The target is a DUF2795 domain-containing protein from Haloferax larsenii, and the sequence used here may cover just one domain of it. Its binding site is a mostly helical surface with hydrophobic and aromatic side chains among charged ones.

Target sequence: MKDAIKLSHLRAALQDISYPVERREAASAFDGVTVLMADGDADLGGLIRDCVTDEFADPMDLYYELHNAMPITALGEPGQSDGDA

Starting design, a 93-residue minibinder: SKYEVEKIAERIKDLTYELYDKGFISEETRDKMLNLADETVKVAGKKVEARNLLMQALQIARDVAKAHGVEDPVIKEIGNNIMLAMDVVLAPN

Structure prediction before any mutation:
Amino acid sequence: MKDAIKLSHLRAALQDISYPVERREAASAFDGVTVLMADGDADLGGLIRDCVTDEFADPMDLYYELHNAMPITALGEPGQSDGDA
Amino acid sequence: SKYEVEKIAERIKDLTYELYDKGFISEETRDKMLNLADETVKVAGKKVEARNLLMQALQIARDVAKAHGVEDPVIKEIGNNIMLAMDVVLAPN
């Protein structure tokens, strides 16, 4: 069983580490943590590792970069119906 | 829910006025942030549109933090509320 978080809980999860933090250090802290998204799962450590930014000054920096890297199809959580009305 | 987004947006607007009162943002930046909060409420049921507006708001908060310090309590609180609003608009109802 692996650790998993919903995308809607991302903010709270990112506040569990100390800032400022280097990208590789942040990525290591979240290795094996799965983010549950509308179009599937992703490893949070991997998402962080793939960010362009080398260091995050605060949780806003990391949160922004993660959302900036996510494809639009990932928005929301698994099983969420998003009618086109 | 849209109600939750409205409450968070109201808090973001209050904190925006506080940033202006502290001299951390210009009148133009204040007005932009207030408009982003209002527009987010209007489109709260459209996840992509709402998230896009909130990303713009978060970028403003990040710029303020860069200029005035990440440890300022008003800056931390507005950033937290913008992120919270994003979590709410992305959550299932």

The site includes the target's helical residues R11, Q15, M60, D61, Y63, Y64, H67, N68, I72 and L75, and its loop residues L7, S8, A57, D58 and E77. The binder meets it mainly with helices 3 and 4. All structures here are computed, and every binding effect is a prediction drawn from them, not a measurement. Each step starts from the working design, the best one so far.

## Step 1: L58N

There is reason to expect that L58N makes binding much weaker. The leucine, on binder helix 3, rests against target M60, Y63 and Y64, whereas the asparagine variant has no reliably modeled pose. A polar amide probably suits this hydrophobic patch poorly. The working design keeps L58.

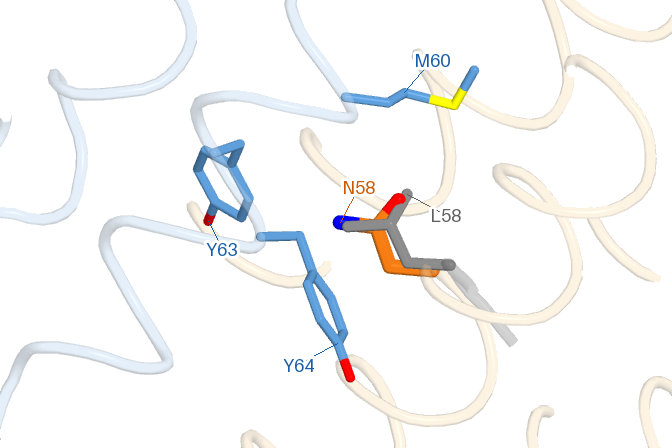
L58N beside target M60, Y63 and Y64, with the old side chain gray, the new one orange and the target's residues blue. These views use one predicted model apiece and draw its polar contacts as dashes; the text goes by what most predictions agree on, which may be fewer bonds.

## Step 2: K46S/P92D

If K46S/P92D is made, the binder is predicted to bind better. Neither loop position 46 nor helix 4 position 92 touches the target steadily, before or after. Elsewhere, binder K47 gains contact with target L75, and binder R51 hydrogen-bonds to the target's M70 backbone. The benefit may be indirect and cannot be assigned to either change. Both are carried forward.

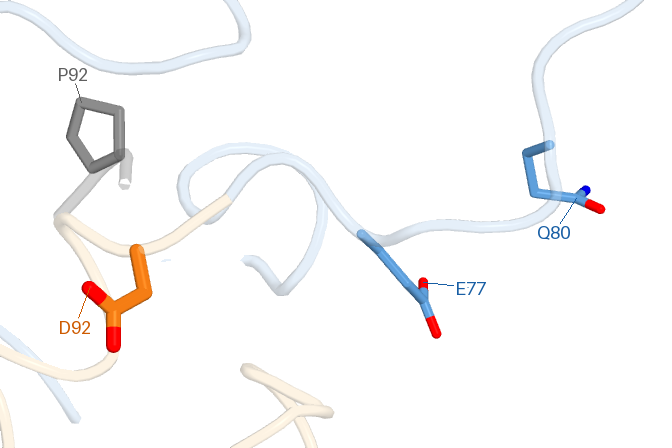
P92D with target E77 and Q80.

## Step 3: V70Y

With V70Y, the modeled association seems to improve. In this binder loop, valine reaches only target D58, while tyrosine lies across target A57, D58, M60 and D61 and hydrogen-bonds to D61. Binder K76 also gains a salt bridge to target D58, though binder R62 loses one to target E65. A broad ring with a hydroxyl plausibly suits this partly acidic, partly hydrophobic edge. Y70 joins the working design.

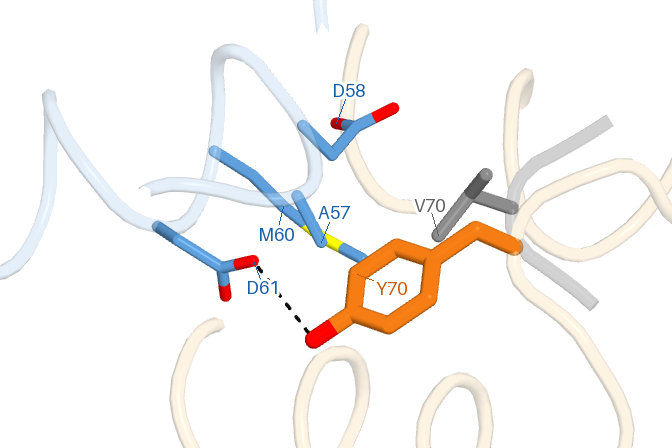
V70Y with target A57, D58, M60 and D61.

## Step 4: R62L/G79K/L84F

Once R62L/G79K/L84F is introduced, binding is expected to decrease sharply. On helix 3, L62 still touches target M60 and Y64 but loses arginine's salt bridge to D61. On helix 4, K79 adds a bridge to target D58, and F84 meets target R11 as leucine did. The lost bridge may matter, but the changes cannot be separated, and none is kept.

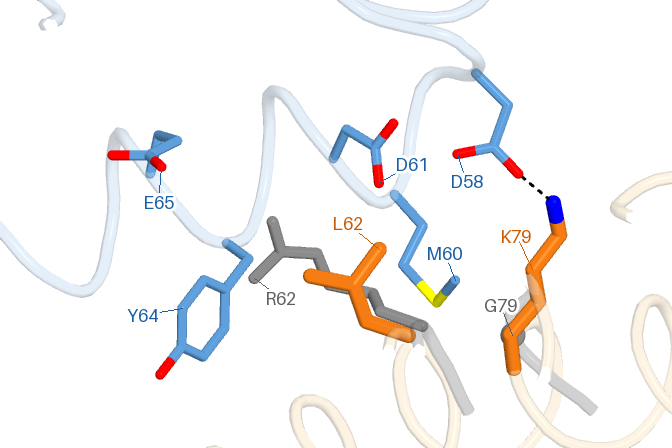
R62L and G79K with target D58, M60, D61, Y64 and E65.

## Step 5: M86K

There is reason to expect that M86K weakens binding greatly. The methionine on helix 4 leans on target Y63, and with lysine the binder cannot be placed with confidence. The cost of partly burying a charge is a likely cause. M86 stays.

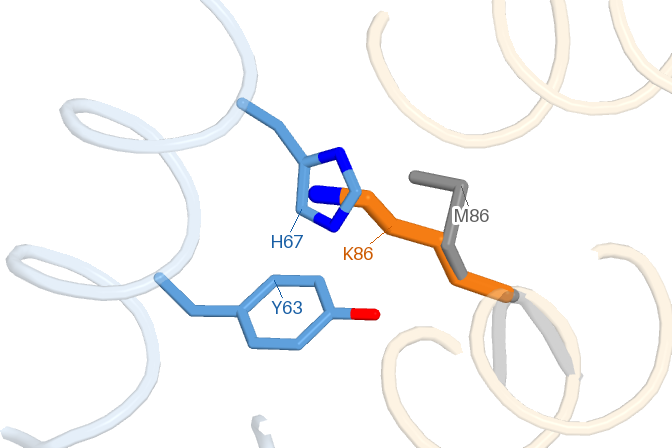
M86K laid onto the earlier design's pose, beside target Y63 and H67.

## Step 6: Y70E

If Y70E is made, the binder is predicted to bind worse. Glutamate retains contact with target A57 and D58 but loses M60 and D61, and the salt bridge from binder K76 to target D58 disappears. The loop probably suffers both from losing the ring and from bringing an acid toward two aspartates. Y70 is retained.

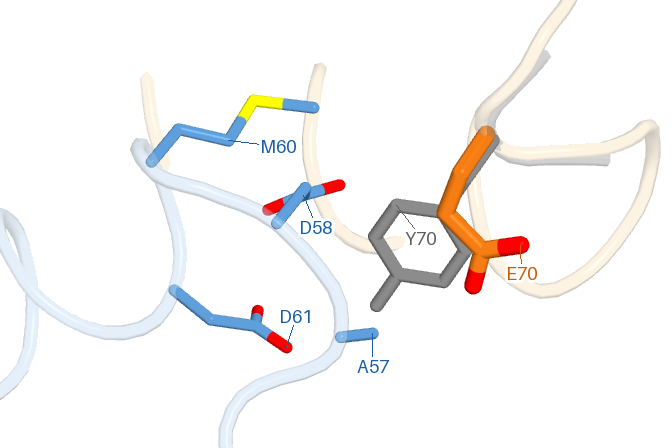
Y70E with target A57, D58, M60 and D61.

## Step 7: K47N/M86F/L90N

With K47N/M86F/L90N, the predicted association deteriorates. On helix 3, N47 still touches target L75 but lacks the earlier hydrogen bonds to L75 and E77. On helix 4, F86 reaches target H67 as well as Y63, while N90 trades contact with target S8 and L75 for a hydrogen bond to H67. Binder R51 loses its hold on that histidine, so the new contacts may merely displace old ones. The set is dropped.

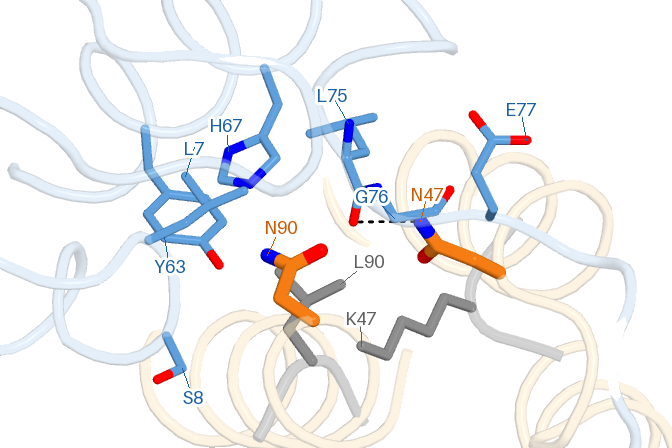
L90N and K47N with target L7, S8, H67, L75 and E77.

## Step 8: M55T

For the M55T variant, binding is expected to decrease relative to the working design. Methionine extends from helix 3 across target Y64, H67 and N68, while threonine only grazes the first two. Its short, branched side chain apparently cannot fill the space. M55 remains.

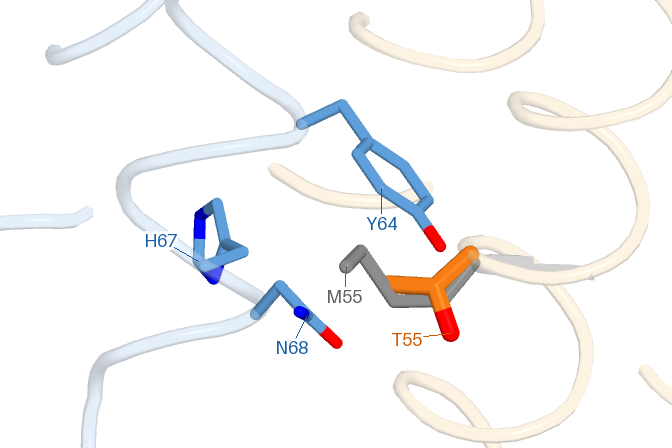
M55T with target Y64, H67 and N68.

## Step 9: R51S/N80Q

There is reason to expect that R51S/N80Q makes binding weaker. On helix 3, arginine lies against target H67 and L75 and hydrogen-bonds to H67 and the M70 backbone, whereas serine scarcely reaches L75. On helix 4, Q80 preserves asparagine's hydrogen bonds to target R11 and Q15. The contacts suggest a cost at binder position 51, though it is not tested alone. Neither change is adopted.

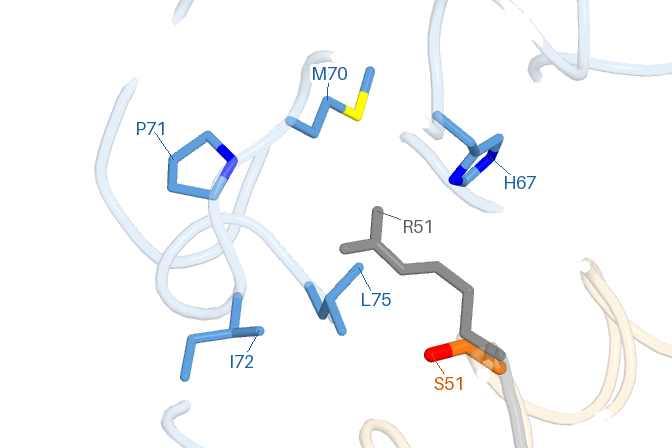
R51S with target H67, M70, P71, I72 and L75.

## Step 10: K47E/Q59S/A61D

If K47E/Q59S/A61D is made, the binder is expected to bind less well. All three sit on helix 3. Binder E47 brings a negative charge near target E77, binder S59 still touches target Y64, and binder D61 sets a carboxylate against target M60. Charge repulsion and a poorly solvated acid could both contribute. The working design is unchanged.

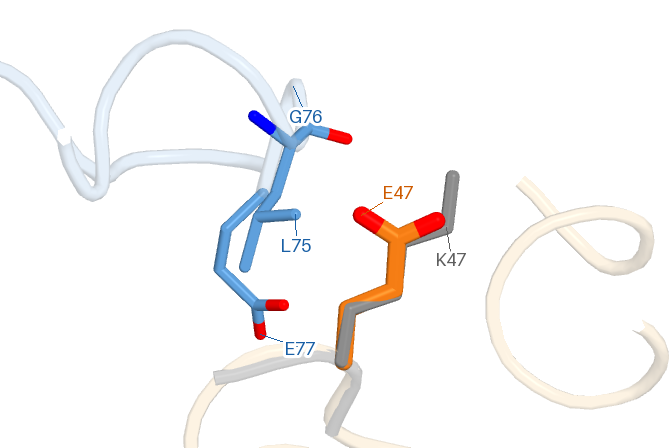
K47E with target L75, G76 and E77.

## Step 11: K47P/E49K/R51H

With K47P/E49K/R51H, the computed association seems to improve. At the start of helix 3, where proline is often well tolerated, P47 keeps contact with target L75 and E77 without the earlier hydrogen bonds. Binder position 49 makes no steady contact in either form. Binder H51 gives up arginine's bonds to the target backbone, yet still hydrogen-bonds to target H67 and rests on H67 and L75. Although binder D87 gains packing against target Y63, the contacts do not readily explain the improvement. All three changes are carried forward.

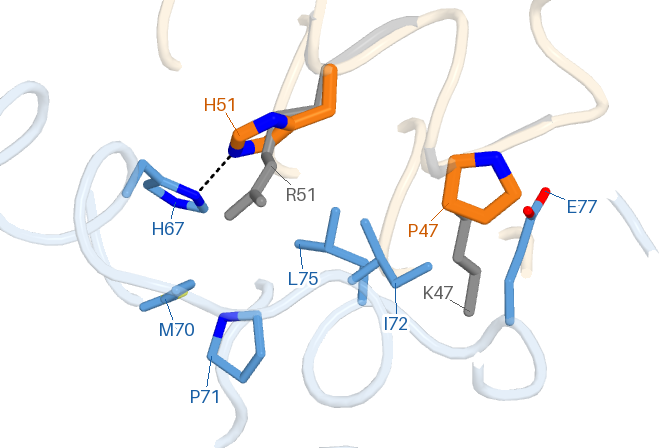
R51H and K47P with target H67, M70, I72, L75 and E77.

## Step 12: K76V

Once K76V is introduced, binding is expected to fall far below that of the working design. The lysine on helix 4 forms a salt bridge with target D58, while valine makes no lasting contact. Binder Y70 also loses target M60, and binder R62 loses its packing against target D61. The positive charge probably helps secure this acidic edge. K76 stays.

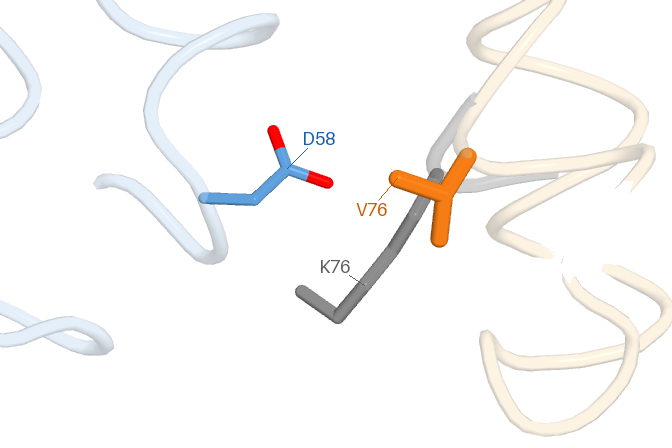
K76V with target D58.

## Step 13: M83R

There is reason to expect that M83R makes binding far weaker. Methionine on helix 4 nestles among target R11, M60 and Y63, and the arginine variant yields no dependable pose. A bulky cation is probably unwelcome in a largely hydrophobic space beside the target's own arginine. The change is discarded.

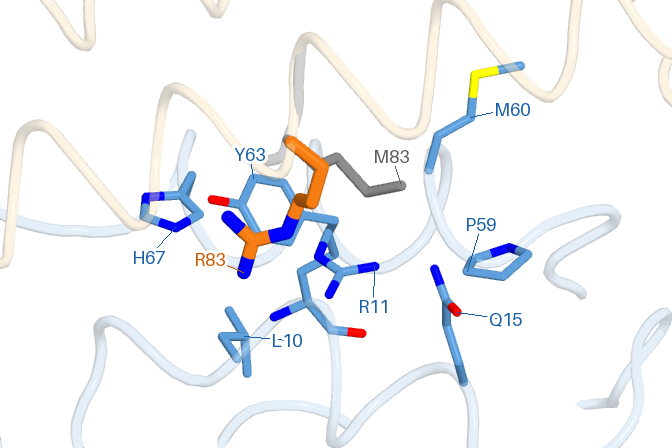
M83R laid onto the earlier design's pose, near target R11, P59, M60 and Y63.

## Step 14: M83Y

If M83Y is made, the binder is predicted to bind much worse. Tyrosine still touches target R11, M60 and Y63, and a hydrogen bond to the M60 backbone replaces the one to Y63. Farther off, binder S46 loses its bond to target E77, and binder P47 leaves target L75. The local contacts hardly explain so large a drop, but the rigid ring may shift the binder's seating. M83 is retained.

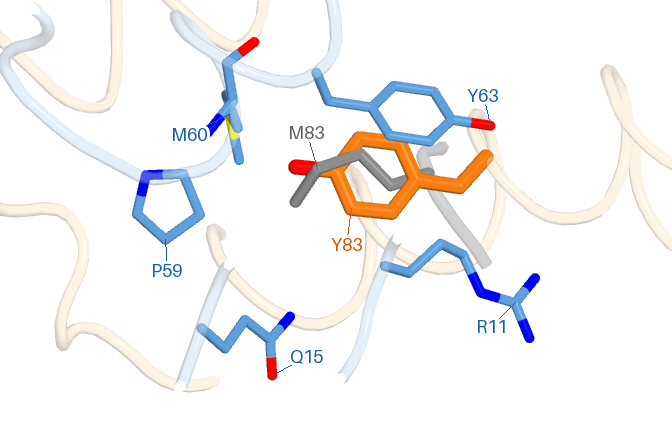
M83Y with target R11, Q15, P59, M60 and Y63.

## Step 15: M55F/M83L/L90G

With M55F/M83L/L90G, the predicted association deteriorates severely, and no trustworthy pose emerges. Both binder methionines, which lie against target Y64 and Y63 respectively, give way to less adaptable shapes. Glycine removes the side chain covering target L7, S8 and L75 and may loosen helix 4. Any of these could contribute, and none is kept.

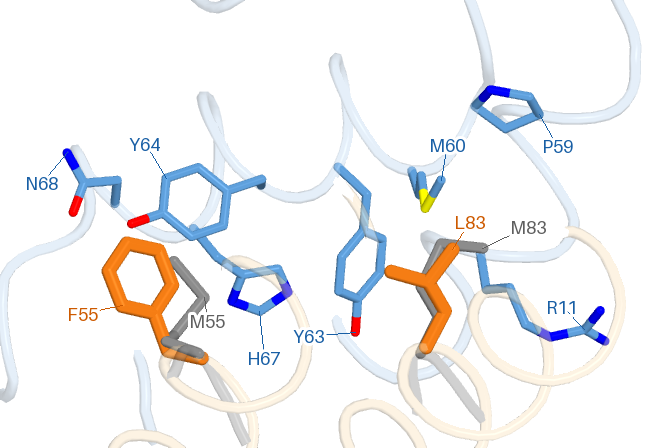
M83L and M55F laid onto the earlier design's pose, near target R11, M60, Y63, Y64 and H67.

## Step 16: Y70P/D87E/A91P

For Y70P/D87E/A91P, binding is expected to decrease steeply. In the binder loop, P70 touches only target D58. On helix 4, E87 gains a salt bridge to target R11 but loses aspartate's hydrogen bonds to Y63 and the R11 backbone. Binder P91 reaches target G76, though proline may distort the helix. The lost ring is thus one of several possible causes. The set is dropped.

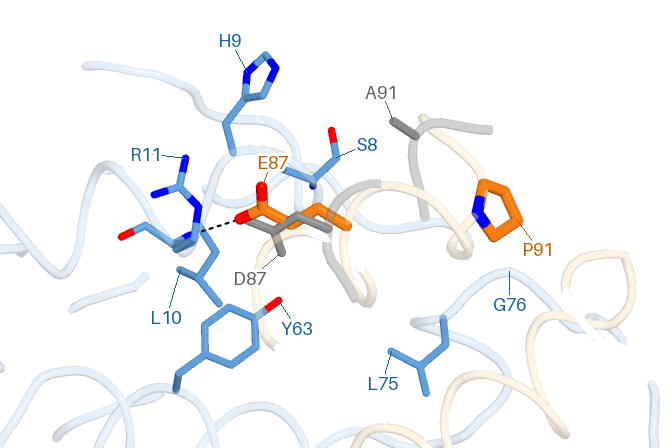
D87E and A91P with target S8, R11, Y63, L75 and G76.

## Step 17: V48T/R62K/Y70F

There is reason to expect that V48T/R62K/Y70F makes binding much weaker. On helix 3, T48 keeps target I72 and hydrogen-bonds to E77, while K62 keeps the salt bridge to target D61 but no longer packs against it. Binder F70, lacking the hydroxyl, loses target D61 and A57, and binder K76 loses its bridge to target D58. Together, these conservative changes may unsettle the network around the two aspartates. None is adopted.

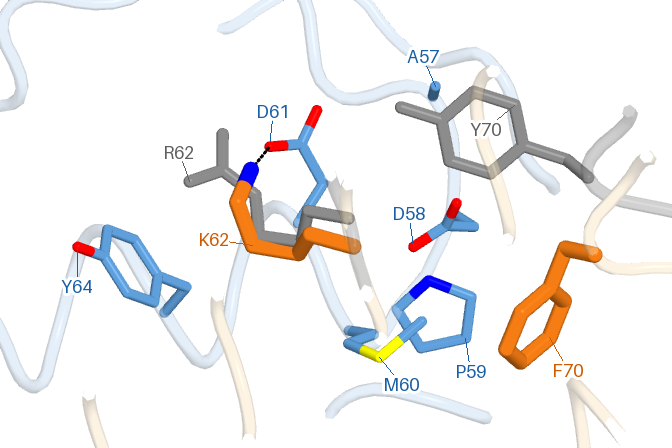
Y70F and R62K with target A57, D58, M60, D61 and Y64.

## Step 18: R62W

If R62W is made, the binder is predicted to bind far worse. Tryptophan touches target D61 and Y64 and hydrogen-bonds to D61, but gives up the salt bridge and the contact with target M60. A neutral ring apparently cannot replace arginine's combination of charge and flexible reach. R62 remains.

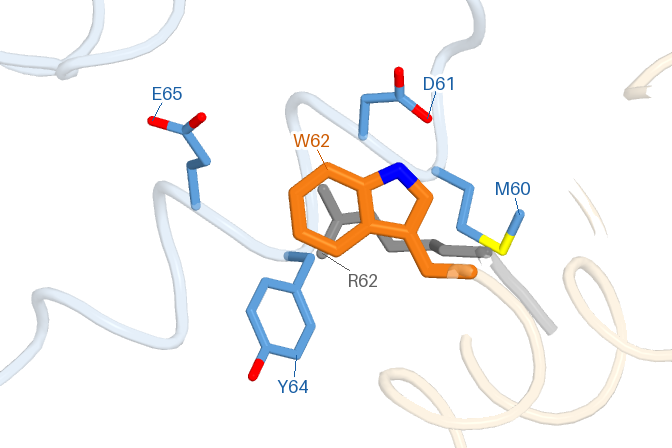
R62W with target M60, D61, Y64 and E65.

## Step 19: V48M/L90Y

With V48M/L90Y, the modeled association seems to deteriorate greatly. Binder M48 keeps target I72 but loses E77. Binder Y90 retains leucine's contacts and adds packing and a hydrogen bond to target H67, while binder H51 loses its own bond there. Binder S46 and P47 also lose links to target E77 and L75, respectively. The larger side chains may crowd this end of the interface, and both changes are discarded.

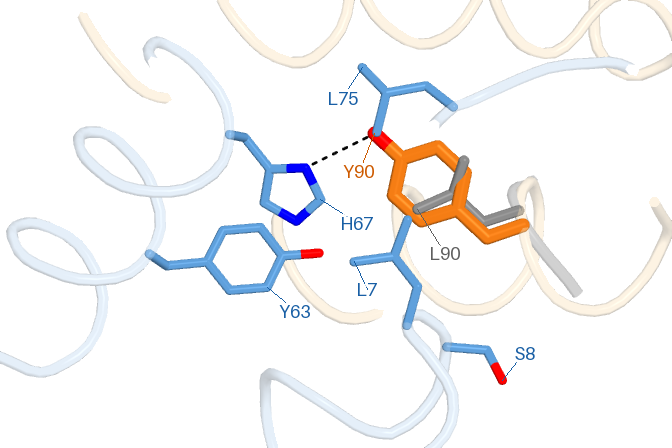
L90Y with target L7, S8, Y63, H67 and L75.

## The resulting design and what the target wants

The best design overall is the working design from step 11. It carries K46S/K47P/E49K/R51H/V70Y/P92D and is predicted to bind far better than the start.

Final sequence: SKYEVEKIAERIKDLTYELYDKGFISEETRDKMLNLADETVKVAGSPVKAHNLLMQALQIARDVAKAHGYEDPVIKEIGNNIMLAMDVVLADN

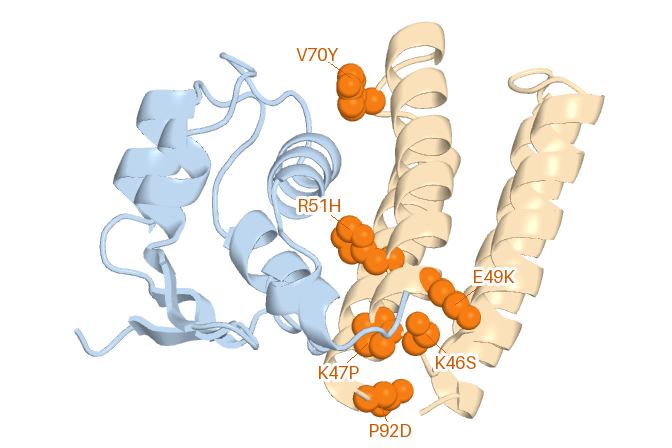
The whole final complex, with the target pale blue, the binder pale orange and side chains that differ from the start as orange spheres.

The predictions favor a hydrophobic center, with binder M55, L58, M83 and M86 covering the target surface formed by M60, Y63, Y64 and H67. A polar or charged replacement at each of these positions lowers predicted binding. Shape seems to matter too, since tyrosine at binder position 83 fares badly despite touching the same residues.

At the target's acidic D58 and D61, the predictions favor binder R62 and K76 for salt bridges and Y70 for broad packing with a hydrogen bond. Single changes support all three choices, and V70Y is the only gain traceable to one change.

Near target H67, I72, L75 and E77, the favored binder has S46, P47, V48, H51 and L90, while its N80 and D87 supply hydrogen bonds around target R11. The evidence here is less direct because these positions change only in combinations. It suggests keeping a side chain at binder position 51 that can both pack against target H67 and hydrogen-bond to it.

The predictions argue against charges in the center, acids facing the target's acids, and removal of the positive charges at binder positions 62 and 76. They also advise judging any new contact against what is lost elsewhere, since several variants gain a hydrogen bond or salt bridge and are still expected to bind more weakly.